Reading the interface of a minibinder against RimM

The starting design is a 65-residue helical minibinder that lays its first and third helices against strands and loops of ribosome maturation factor RimM, from a Marinimicrobia bacterium. All structures here are predictions, and every verdict on binding is computed from them rather than measured.

Target sequence: MNSLTKKIPLGEILKPHGIKGELKILFYNEESKSLQKDQKVFLESPQKNIIEFKIERIFYSFRKNRIKFFDINTINDADDLRGYIVNVDRNDLPKINDSEYYLSDLVGYSLIDKSNNNYGKVTEVLALPANSVLNISKDDKEYLIPLIDDVVLEVDQDQEVIIIDPIEGLFI

Starting binder: SNPWLWDMLKRMNQVMKSNGGKMTFEEFKVAVKKVYNLIKDKYPENGYPSEEKIRKIYEAVKLLQ

Residues numbered above 100 belong to the target, and lower numbers to the binder unless stated otherwise. In helix 1, L5 and L9 cover L126, V133 and L144. W6 rests on L126 and hydrogen bonds to the backbone of A127, while K10 lies against L128. Just before the helix, the backbone of N2 bonds to E124. In helix 3, K53 forms a salt bridge with E142, and K56 bonds to that residue's backbone and leans on Y143. I57 meets L144, and A60, L63 and L64 gather around P146.

Each mutant is made from the running best and compared with it. Only improvements carry forward.

Q: If the binder carries L63M, does its predicted binding get stronger?

A: No, it stays about the same. Methionine keeps leucine's contacts with P146 and L170 and also reaches I167, while A60 loses touch with P146. One flexible nonpolar side chain seems to stand in well for the other.

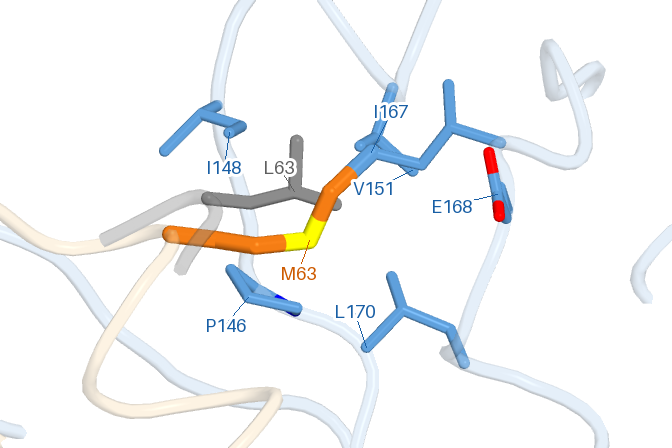
L63M beside target P146, I167 and L170, with the old side chain gray, the new one orange and target residues blue. The close-ups each come from a single predicted structure, whose polar contacts are dashed; the text goes by what most predictions agree on, which may be fewer bonds.

Q: Do I57M and L63K together raise predicted affinity?

A: No, they reduce it sharply. The mutant has no reliable docked position. I57 normally packs against L144, and L63 against P146 and L170. A charged lysine on that nonpolar patch is the likelier culprit, though the two mutations are not separated.

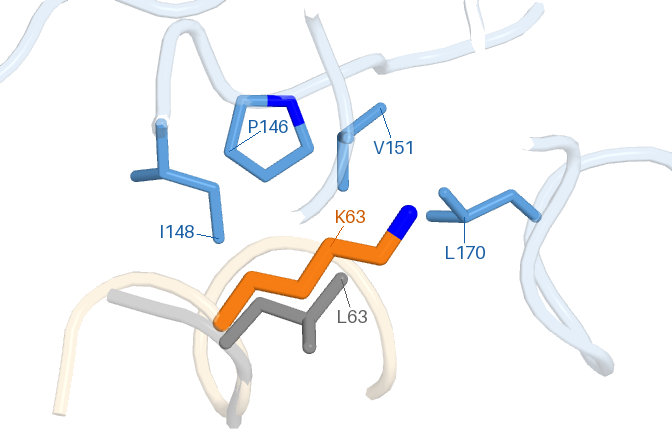
L63K near target P146 and L170, with the mutant laid onto the earlier design's pose.

Q: Would you keep the A60I, L64V mutant or drop it?

A: Either way, predicted binding hardly shifts. I60 trades P146 for L144, while V64 keeps P146 and exchanges V133 for L128 and N131. The binder moves, and W6 gives up its bond to A127 for one to E124. Gains and losses appear to cancel, and the starting design remains the running best.

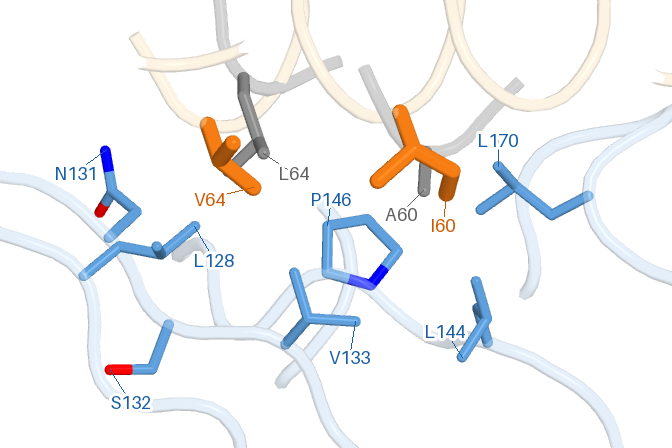
A60I and L64V among target L128, N131, V133, L144 and P146.

Q: Is W6Y expected to disrupt binding?

A: No, it enhances predicted binding and becomes the running best. Tyrosine gives up L126 and the hydrogen bond to A127, settling against A127 and L128, and K10 gains contact with P129. The smaller ring may fit better where this strand turns into a loop.

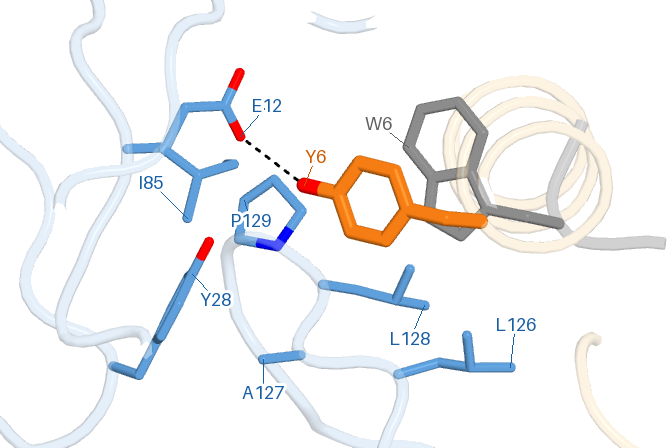
W6Y beside target L126, A127, L128 and P129.

Q: With E59D and L64F, does modelled binding get stronger?

A: No, it weakens, and the binder's placement becomes uncertain. E59 only grazes G169 and I172 in the running best, whereas L64 sits against N131 and P146. A rigid phenyl ring may crowd that spot, but the aspartate could contribute too.

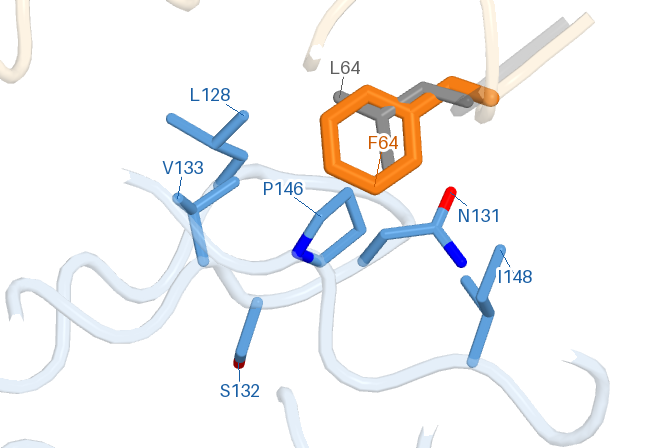
L64F near target N131 and P146, with the mutant laid onto the earlier design's pose.

Q: Is the K10A, L63K pair a predicted gain in affinity?

A: No, computed affinity falls steeply, and no dependable pose emerges. Alanine removes most of the side chain that meets P129. More telling, L63K has now accompanied a large loss with two different partners, suggesting that the P146 and L170 patch tolerates charge poorly.

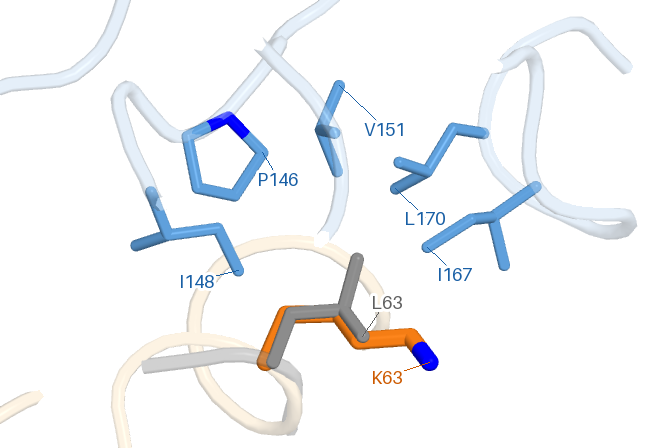
L63K near target P146, I148 and L170.

Q: Would you keep or drop K42R with A60T?

A: Either way, modelled binding barely moves, so neither carries forward. Threonine keeps P146, adds V133 and hydrogen bonds to the backbone of L144. R42, in helix 2, gains a backbone hydrogen bond with target Q47, while Y6 loses A127. The extra bonds bring no net benefit, perhaps because polar groups must shed water to make them.

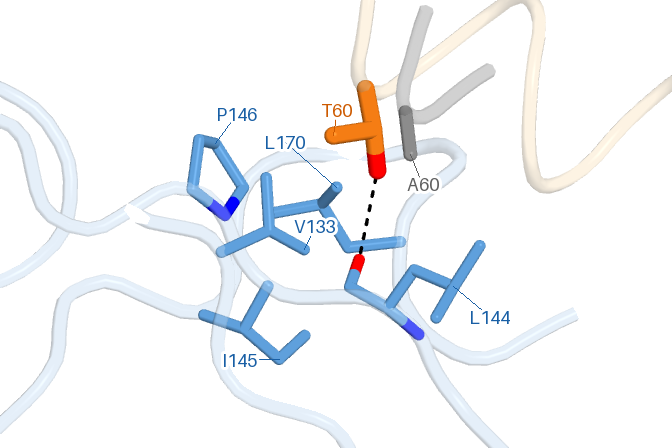
A60T beside target V133, L144 and P146.

Q: Do K10Y and M12Q disrupt predicted binding?

A: No, it looks undisturbed. Tyrosine rests on P129 just as lysine does, and neither residue at position 12 holds a steady contact with the target. The charge at position 10 seems dispensable.

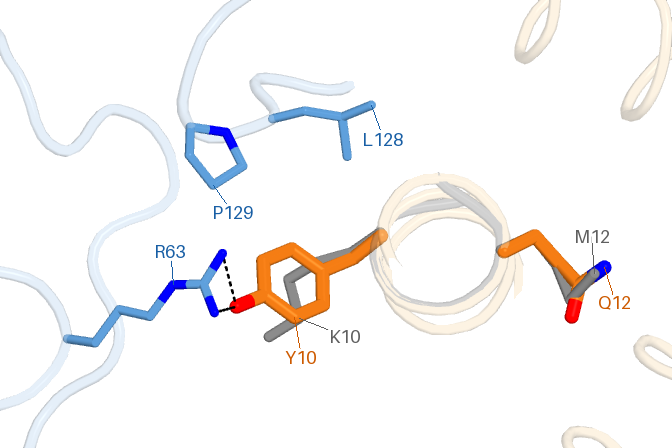
K10Y and M12Q with target R63, L128 and P129, the old binder laid onto the new pose.

Q: If the binder carries L64M, is it expected to bind more tightly?

A: No, predicted binding stays about the same. Methionine retains N131 and P146 and extends to L128 and V133, and Y6 picks up a hydrogen bond to the A127 backbone. Touching more residues does not necessarily make a better design, and the W6Y design remains the running best.

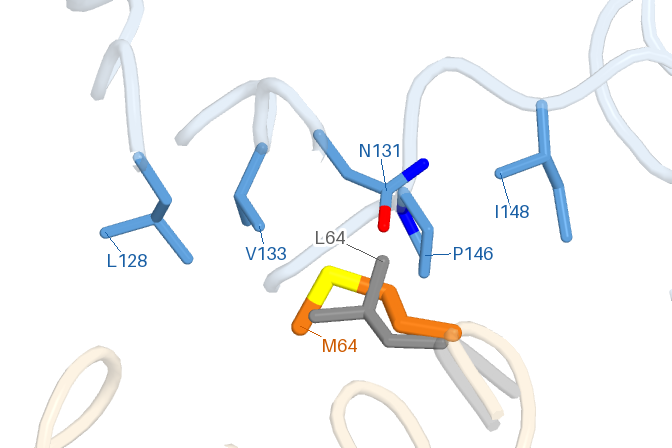
L64M among target L128, N131, V133 and P146.

Q: Do K53R and E59L give a gain in computed affinity?

A: Yes, predicted affinity improves, and both join the running best. Arginine preserves the salt bridge to E142. Where glutamate only brushes G169 and I172, leucine packs against G169 and L170. Nonpolar cover for this loop plausibly explains the gain, though arginine may help as well.

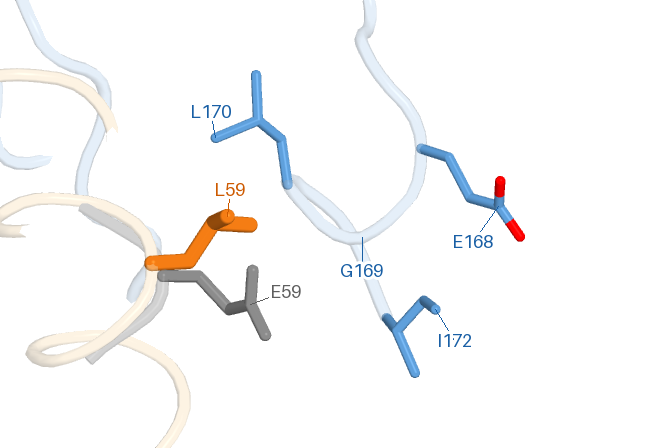
E59L beside target G169, L170 and I172.

Q: Would you keep the L9S, L64N mutant or drop it?

A: Drop it, as predicted binding suffers badly. The binder no longer docks convincingly. L9 normally covers L128 and V133, and L64 meets N131 and P146. Smaller, polar replacements probably strip nonpolar packing from both helices at once, and their separate costs are unknown.

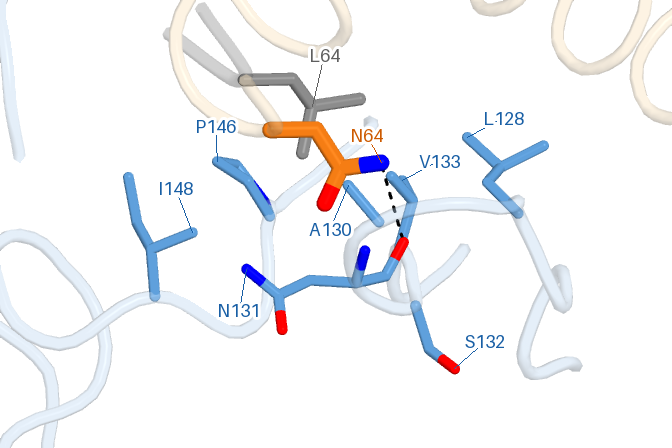
L64N near target L128, N131, V133 and P146.

Q: Are E52I and K56Q predicted to disrupt binding?

A: No, they enhance it in the model, and both carry forward. Q56 keeps the hydrogen bond to the E142 backbone but leaves Y143. I52, like the glutamate it replaces, only skims I172, although R55 now packs there. These small contact changes do not clearly explain the gain.

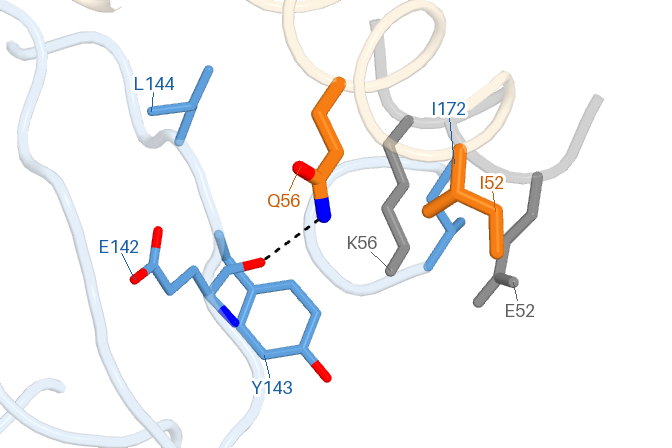
E52I and K56Q with target E142, Y143 and I172.

Q: If the binder carries N2V and L63D, does predicted binding strengthen?

A: No, it weakens greatly, leaving no trustworthy pose. In the running best, N2 bonds to E124 and L63 packs against P146. Aspartate brings charge to the same nonpolar patch as lysine did, so either sign may be unwelcome there. A cost from N2V cannot be excluded.

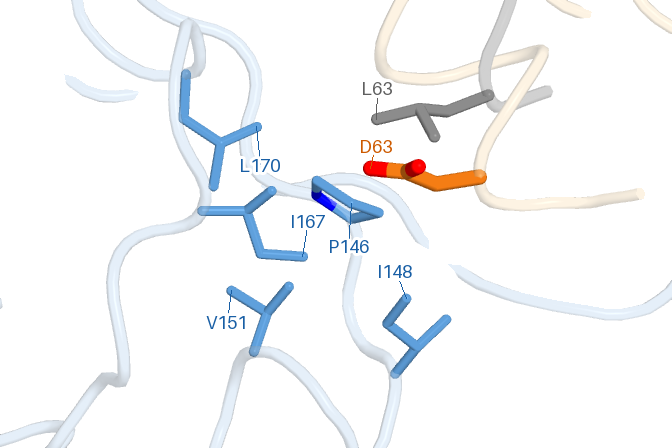
L63D near target P146, I167 and L170.

Q: Is S1P with L59E a predicted gain in affinity?

A: No, it reduces modelled affinity. Position 1 hardly reaches E124 as either serine or proline. Restoring glutamate at 59 keeps G169 but loses that position's contact with L170, and it places an acid near E168. This supports the idea that leucine matters in the earlier K53R, E59L gain.

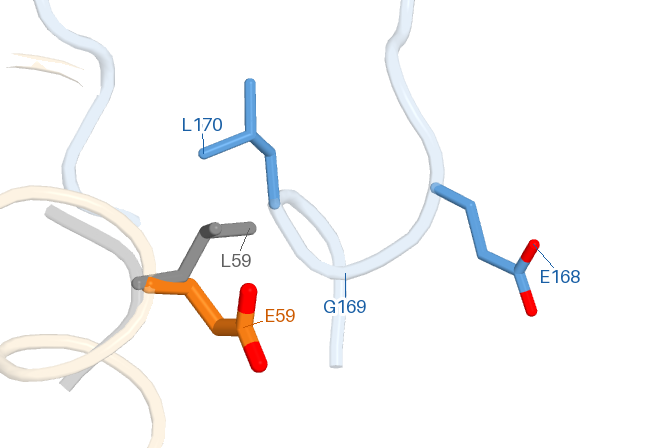
L59E beside target E168, G169 and L170.

Q: Would you keep or drop I57K with L64I?

A: Drop it, because computed binding suffers. Locally things look fine: K57 packs against L144, which I57 by now only grazes, and I64 adds V133 to N131 and P146. However, L5 loses L144, L9 loses V133 and K10 loses P129. Lysine beside nonpolar L144 may unsettle helix 1, but either mutation could be responsible.

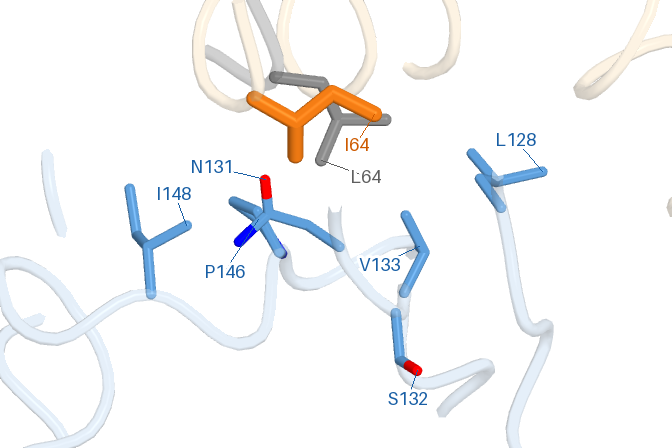
L64I among target N131, V133 and P146.

Q: Does L5W disrupt modelled binding?

A: Yes, predicted binding is severely disrupted. Leucine nestles against L126 and L144, whereas tryptophan loses both and merely brushes E142. This single mutation shows that being hydrophobic is not enough here. The large ring probably cannot fit the space that leucine fills.

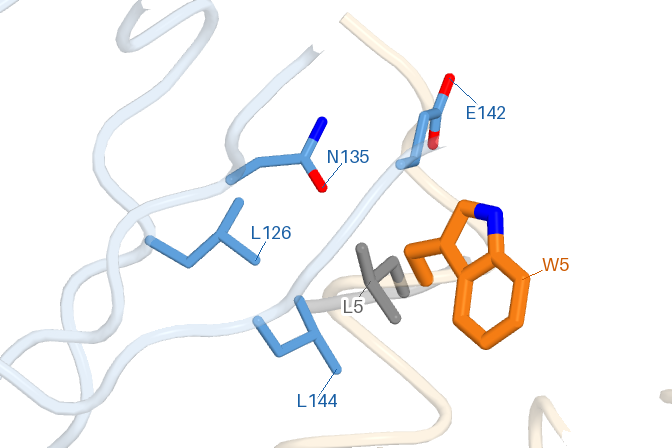
L5W with target L126, E142 and L144.

Q: With D7E and A60V, does predicted binding get stronger?

A: Yes, it gets stronger, giving a new running best. Position 7 has no steady target contact before or after. A60 by now only skims L144 and P146, while valine packs against both and V133, making it the likely contributor. Isoleucine and threonine brought no gain in earlier pairs, so a small, wholly nonpolar branch may fit best, though those mutants differed elsewhere too.

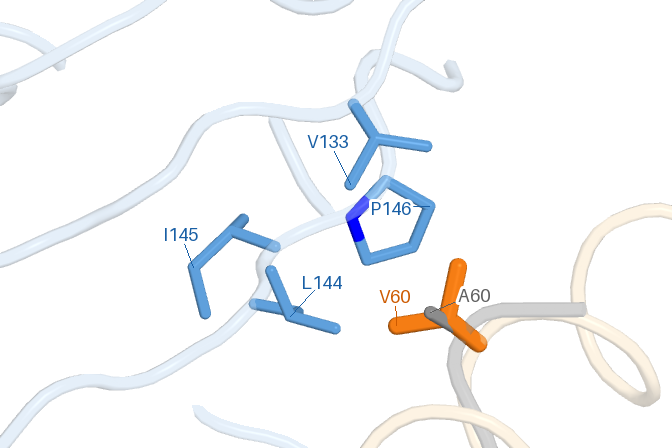
A60V against target V133, L144 and P146.

Q: Do N2H and Q56I improve computed affinity?

A: No, predicted affinity drops a long way. H2 loses the hydrogen bond to E124 and barely reaches E124 or E142. Isoleucine, with no polar side-chain group, loses the bond to the E142 backbone and leans on I172, which R55 leaves. Losing two polar anchors together probably outweighs the new packing.

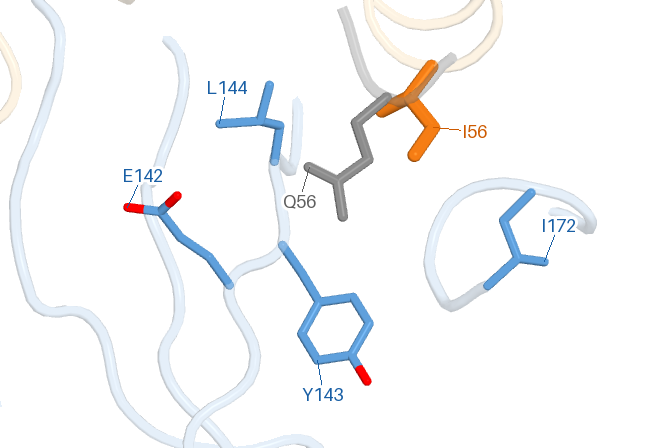
Q56I with target E142, Y143 and I172.

Q: Would you keep the Y6H, L64I mutant or drop it?

A: Keep it, since predicted binding improves, making it the running best. Histidine leaves L128 for L126 and A127 and hydrogen bonds to the A127 backbone, recovering the original tryptophan's contacts with a compact ring. K10 moves from P129 to L128, and I64 touches N131 just as leucine does. Histidine looks the likelier source of the gain, though it is not tested alone.

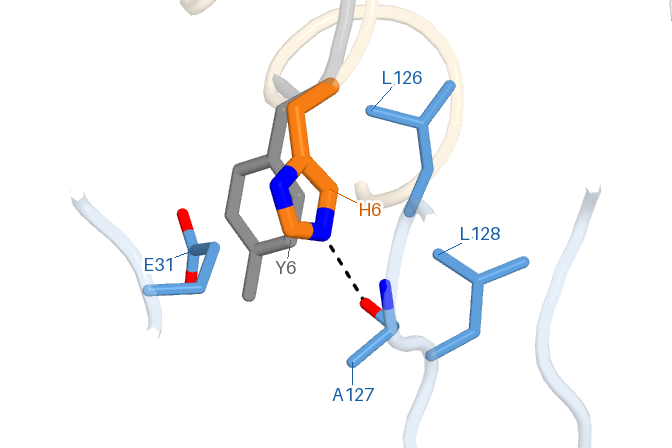
Y6H beside target L126, A127 and L128, with the old binder laid onto the new pose.

That mutant is the best design overall, with a confidently modelled interface and far better predicted binding than the start. It carries W6H, D7E, E52I, K53R, K56Q, E59L, A60V and L64I.

Final binder: SNPWLHEMLKRMNQVMKSNGGKMTFEEFKVAVKKVYNLIKDKYPENGYPSEIRIRQIYLVVKLIQ

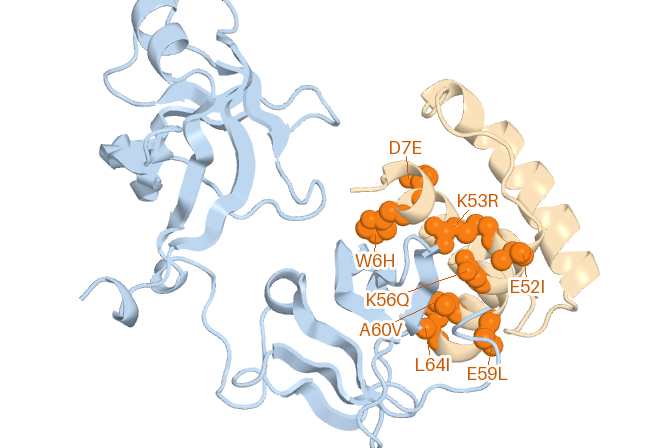
The whole final complex, with the target pale blue, the binder pale orange and side chains that differ from the start as orange spheres.

The predictions favor well-fitted nonpolar side chains over the target's L126, V133, L144 and P146: leucine at binder positions 5 and 9, valine at 60, and leucine or methionine at 63. Leucine at 59 extends that cover to G169 and L170, and position 64 accepts several aliphatic residues near N131.

Around this core, they favor keeping the polar anchors: asparagine at 2 by E124, a compact hydrogen-bonding ring at 6 by A127, a positive charge at 53 for E142, and a donor such as glutamine at 56 for the E142 backbone.

The clearest thing to avoid is tryptophan's bulk at 5. Evidence from paired mutations also argues against charge at 63, an acid at 59, lysine at 57, polar residues at 9 and 64, phenylalanine at 64, and giving up the hydrogen bonds at 2 and 56.